Engineer: The target is a putative ABC transport system ATP-binding protein from Nocardioides.

Target sequence: MVKTADAVVVQDLGKSFRRRDGETVVALDGVTLSAPAGAITAVTGPSGAGKTTLLQCLAGLEKPDSGTVRIAGDDVTAMRERELTRFRRERLGFVFQSLNLLPNISARENILLPLRLDGAAVEETRLAELAERLELSSRLGHRPGELSGDQQQRVAIARALLPMPDVLLADEPTSALDPTSRGAVLDLLDEWVREHGLSVVAATHDPEVEARAGRVHRLTAGRTAGAVAAERPLTTRATV

Starting minibinder sequence: MSEERIKFLKYIIITLIDYLEKNGDTDTADEFRRLKREIEKDIKNEEEKKEKLEKLFEEVLKKFLKKIKKQ

Predicted starting complex, target first:
């Protein structure tokens, strides 16, 4: 019967870019993959395999040349700009590879930004909980330049989670973290998957993320290769 | 400023324009529309122009955030 719906379904996704020397770079070449709802899905592969381009297409931050993206049943690639803007605001969280913290506002205001953009009330209790879990409580008044790379990454994660998205798209979410911080972040994500039904698609080569994933896709040169069809999200959550 | 950063700024700008239009603040929305047009221009290899655009964005955003906090 229907057991688990996919939170993300990507079909034949293609994307190319023109380099400054006029050469065309194929970043995605017919990518087909899916991510089950209520689980972590890891997208692995070498640097330059297209992982960042893939996530940006999923978020509607990059327009694919071809193919389709469905998130939570909605065809993101068919949305007009206004509809896509609302969809991102209401349903998606995003952790950028370069984090994209705004340097001249505090960590607190960076974390609140998605709520500010939506005109939503400040969720003080949730902000305090995320700050506590991510060990940021004493740093909320600091600007990003006053934070370590590890702390900046945790601020970006808090920003993405604060609105309670349905889907988190995370580009190398643990790359700047020491082992202790990595464990805390991954434990938080597992908890949000379990308790809030969060679905995560993480571009990563971190073995600990793979170990927690309910599904792993490998990208090489913009193509999927050998998806692991995991059917055990609960087993993945239990292994912290 | 990287291409990923430009995409992030465009995302913020588009989102704010939508919010501001719904709330009748067309003056502020027009400031962000101007920024959107500047970012959408083909700014190839002019790092100085990209930095200037980011600083302008931050100035407009700070004014907006200050305005929201007072409400």

Analyst: All structures and binding outcomes here are predictions, with no measured affinities behind them.

Engineer: The first trial changes the binder's T to E at position 15 and Y to W at position 19. What happens?

Analyst: The pair is predicted to stabilize the complex and becomes the running best. Both sit in helix 1. T15 lay against the target's T85 and L117; E15 keeps T85 and adds a salt bridge to R89. Y19 rested on the target's D118 and G119, whereas W19 covers L117 and hydrogen-bonds to the backbone of R116. Charge pairing and a larger aromatic surface could both help, but their effects can't be separated.

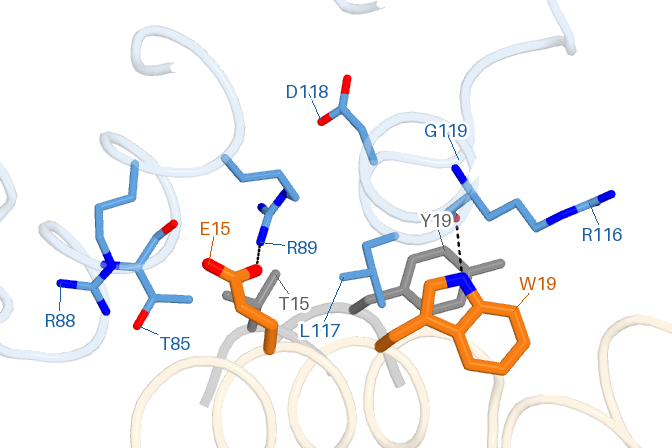
T to E at position 15 and Y to W at position 19 near target T85, R89, R116 and L117, with old side chains gray, new ones orange and target residues blue. Here and below, any dashes link polar atoms that lie close in one sampled model; a bond that most other predictions lack is treated as absent in the text.

Engineer: What about K to T at position 7, with E to Y at position 46?

Analyst: That is a poorer predicted binder, so neither is kept. K7 in helix 1 touched the target's Q56 and formed a salt bridge with its E62; short, neutral threonine reaches only Q56. Position 46 in helix 3 goes from grazing the target's R20 to no lasting contact, and binder W19 loses its hold too. The missing salt bridge is a plausible cause, though it isn't isolated.

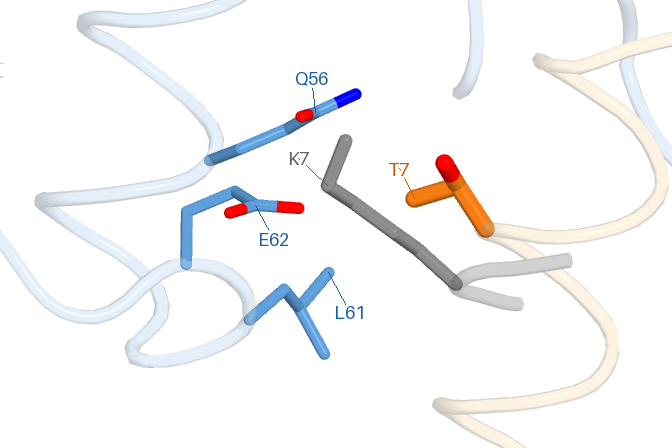
K to T at position 7, beside target Q56, L61 and E62.

Engineer: And R to Q at position 5 alone?

Analyst: It is predicted to destabilize the complex and is dropped. R5 in helix 1 hydrogen-bonded to the target's N100, while the shorter glutamine only brushes S98 and N100. A new hydrogen bond from binder S2 to target S98 apparently doesn't compensate.

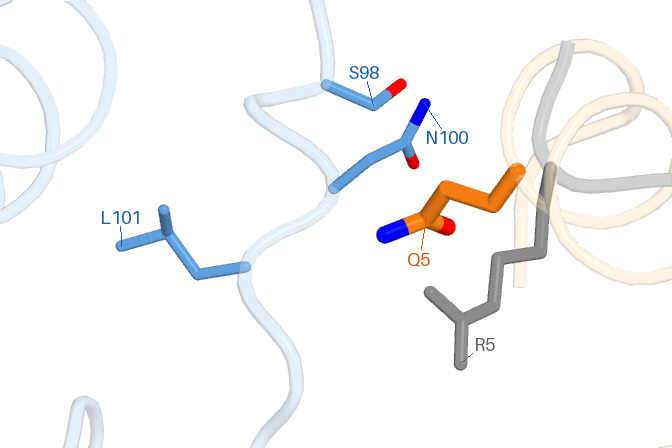
R to Q at position 5, near target S98, N100 and L101.

Engineer: Next come K to E at position 44 and F to L at position 64.

Analyst: Together they make a far poorer predicted binder, with no reliable placement on the target, and are discarded. Binder K44, in a loop, hardly met the target's R20. F64 in helix 3 nestled against the target's L113, R116 and L117. Leucine may fill that patch less well, but the charge reversal could also contribute.

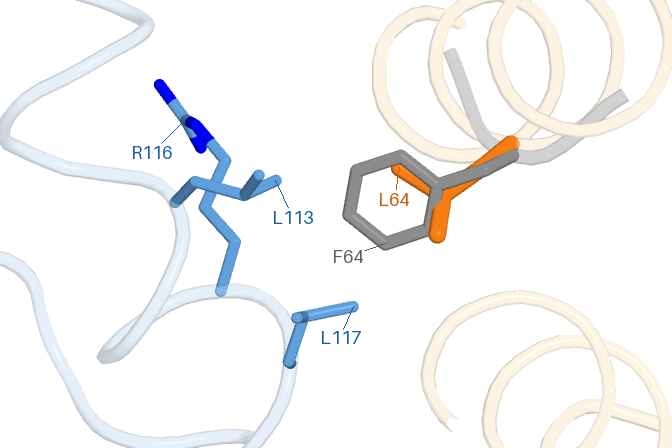
F to L at position 64, with target L113, R116 and L117.

Engineer: How does E to R at position 58 fare?

Analyst: Predicted stability is essentially unchanged, and the running best stays. E58 in helix 3 hydrogen-bonded to the target's N104, and arginine finds no steady partner. That bond seems dispensable.

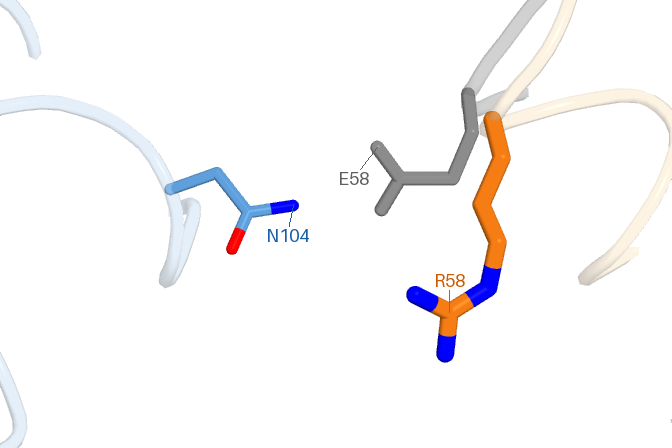
E to R at position 58, next to target N104.

Engineer: Suppose F goes to H at position 8 and E to Q at position 15.

Analyst: The complex is predicted to be greatly destabilized, and both are rejected. F8 in helix 1 sat against the target's F96, N100 and L102, a largely hydrophobic site that may suit polar histidine badly. Glutamine also lacks the charge that paired E15 with target R89. No trustworthy pose emerges to show which loss matters more.

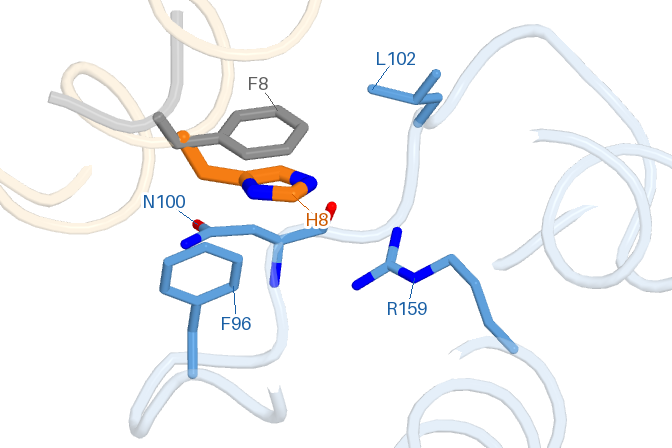
F to H at position 8, among target F96, N100, L102 and R159.

Engineer: What if E to Q at position 15 comes with I to W at position 68 instead?

Analyst: This too is a much poorer predicted binder and isn't kept. Q15 touches the target's L117, giving up T85 and the R89 salt bridge. In helix 3, W68 leans on the target's R116 just as isoleucine did. Suspicion falls on the lost charge, although tryptophan's bulk may have its own cost.

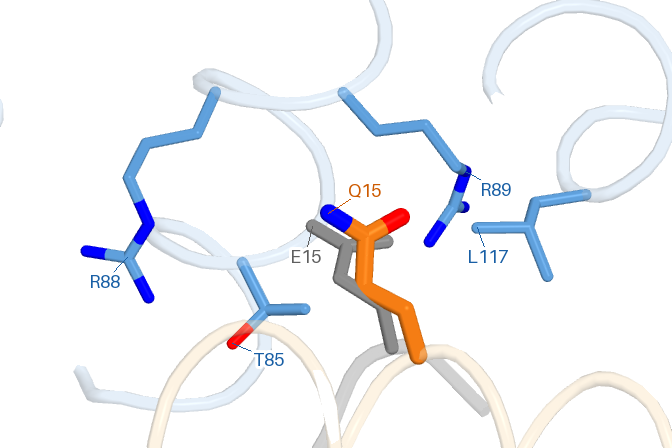
E to Q at position 15, near target T85, R88, R89 and L117.

Engineer: Then E to L at position 15, with E to D at position 58?

Analyst: They are predicted to destabilize the complex, so the running best stands. L15 fits against the target's T85, R89 and L117 but cannot form a salt bridge. D58 loses target N104, and hydrogen bonds from binder E4 and R5 to the target's S98 backbone and N100 also go. Since losing N104 was tolerated earlier, I infer that packing at position 15 doesn't replace charge.

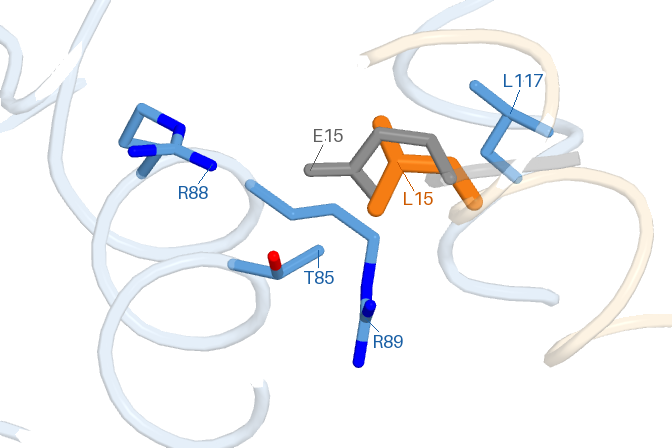
E to L at position 15, alongside target T85, R88, R89 and L117.

Engineer: What does E to A at position 4 do?

Analyst: It makes a far poorer predicted binder, with no dependable pose, and is dropped. E4, early in helix 1, lay against the target's F96 and Q97 and hydrogen-bonded to the backbone of Q97 and S98 and to the S98 side chain. Alanine's side chain can make none of these bonds. Glutamate probably anchors this end of the helix, despite the like charge of target D171 nearby.

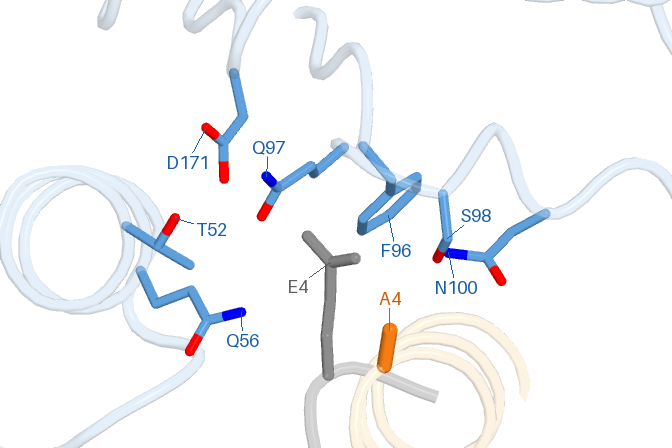
E to A at position 4, with target F96, Q97, S98 and D171 among its neighbors.

Engineer: And L to I at position 16?

Analyst: The mutation is predicted to destabilize the complex, so leucine stays. Either residue touches the target's L117 from helix 1, but now binder W19 loses target R116 and L117, and binder K7 no longer lies against target E62. Isoleucine branches closer to the backbone, which may disturb how the helix sits.

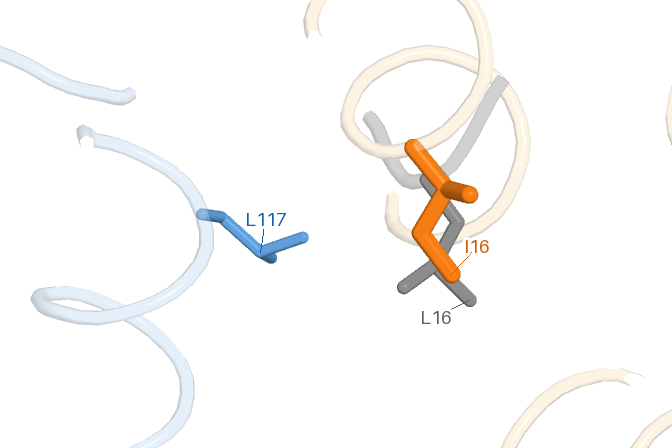
L to I at position 16, beside target L117.

Engineer: How about F to M at position 57?

Analyst: Predicted binding is about level, and the mutation isn't adopted. Both side chains reach the target's L102 from helix 3, so this contact seems not to need a ring.

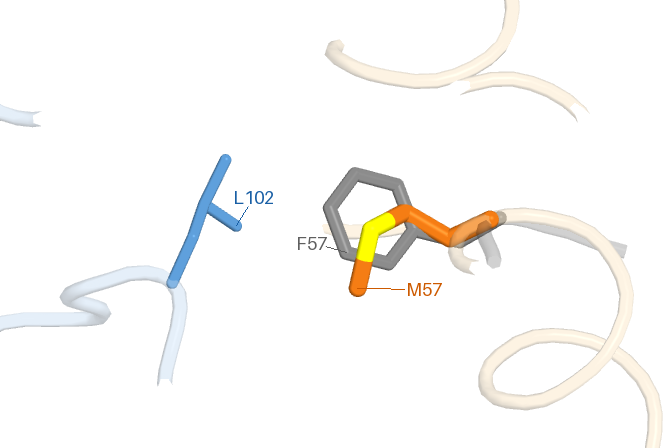
F to M at position 57, beside target L102.

Engineer: Now E to Q at position 4, with E to D at position 21.

Analyst: The result is a poorer predicted binder and is set aside. The pose shifts, and Q4 holds none of glutamate's contacts. D21, farther along helix 1, loses the salt bridge to the target's R82, and binder E15 loses its bridge to target R89. Either the missing charge at 4 or the shorter reach at 21 could be responsible.

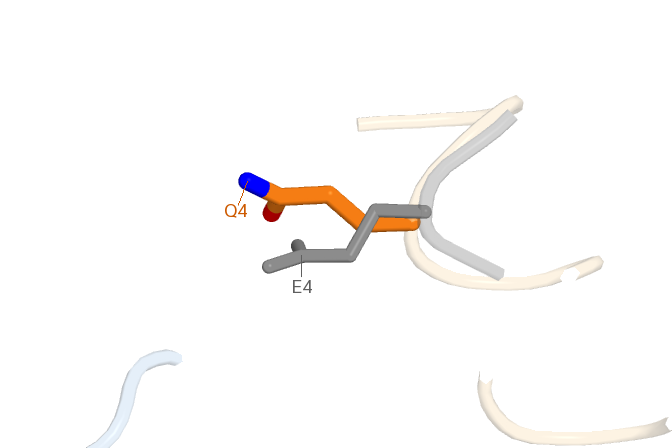
E to Q at position 4, with the old binder overlaid on the new pose.

Engineer: What comes of Y to W at position 11?

Analyst: It is predicted to stabilize the complex and joins the running best. Y11 in helix 1 contacted the target's L61 and R88. Tryptophan keeps both and reaches F96, while binder K7 gains target L61. The larger ring probably fills this hydrophobic site more fully.

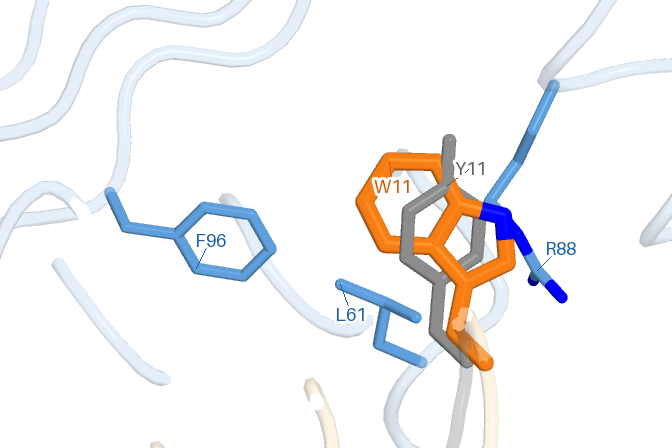
Y to W at position 11, among target L61, R88 and F96.

Engineer: And I to L at position 14, with K to R at position 22?

Analyst: This is a better predicted binder, and both helix 1 mutations carry forward. L14 keeps isoleucine's contact with the target's E81 but leaves T85. R22, like lysine, sits near the positive target R89, yet adds a hydrogen bond to the L117 backbone. Binder D18 trades its salt bridge with target R82 for one with R89. The new hydrogen bond may help, but neither mutation earns credit alone.

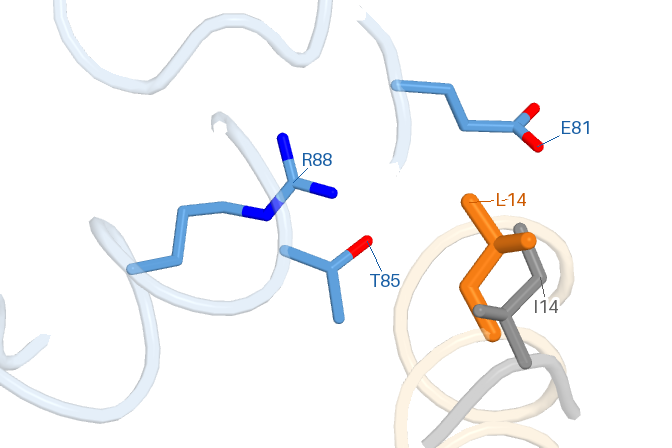
I to L at position 14, near target E81, T85 and R88.

Engineer: What about E to S at position 4, with N to D at position 45?

Analyst: The pair is predicted to destabilize the complex and is left out. S4 still hydrogen-bonds to the target's S98 but loses the backbone bonds and the packing on F96 and Q97. Binder loop position 45 has no persistent contact either way, so serine is the likelier cause.

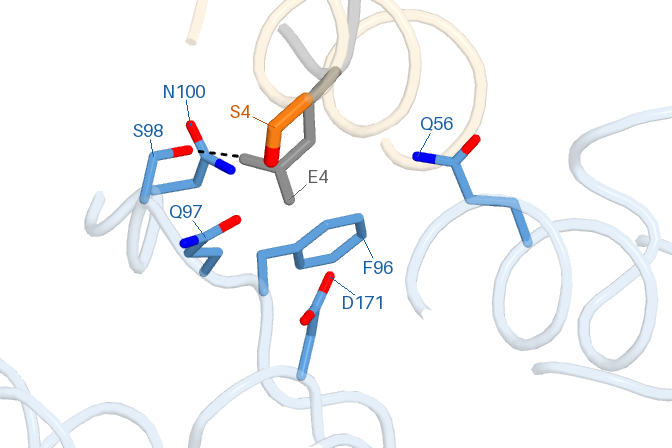
E to S at position 4, near target F96, Q97, S98 and D171.

Engineer: Which design comes out best overall?

Analyst: The one with W11, L14, E15, W19 and R22, a far better predicted binder than the start, with a confidently modelled interface.

Final sequence: MSEERIKFLKWIILELIDWLERNGDTDTADEFRRLKREIEKDIKNEEEKKEKLEKLFEEVLKKFLKKIKKQ

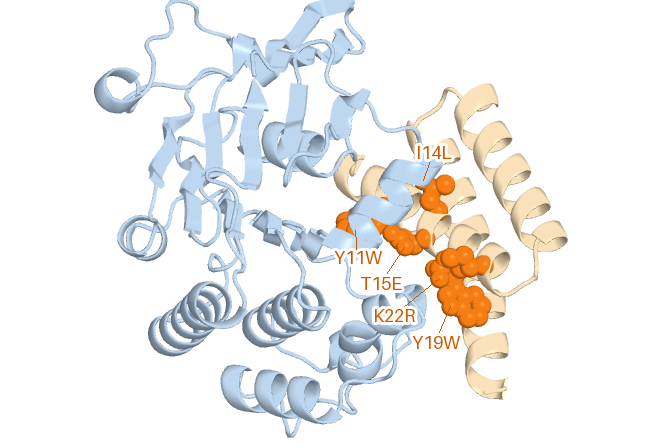
The whole final complex, with the target pale blue, the binder pale orange and side chains that differ from the start as orange spheres.

Engineer: So what does this target want from a binder?

Analyst: The predictions favor an interface carried mainly by helix 1. Single mutations support glutamate at 4 for the target's Q97–S98 loop, arginine at 5 for N100, tryptophan at 11 for L61, R88 and F96, and leucine at 16 for L117.

Paired mutations suggest, less firmly, lysine at 7 for the target's E62, glutamate at 15 and 21 for R89 and R82, and phenylalanine at 8 and 64 for the patches around F96 and L113. Tryptophan at 19 and arginine at 22 offer hydrogen bonds to the target backbone at R116 and L117, with leucine at 14 against E81.

Binder positions 57 and 58 look more tolerant. The predictions argue against removing the charge at 4, 5, 7 or 15, putting isoleucine at 16, or shrinking the aromatic side chains at 8 and 64.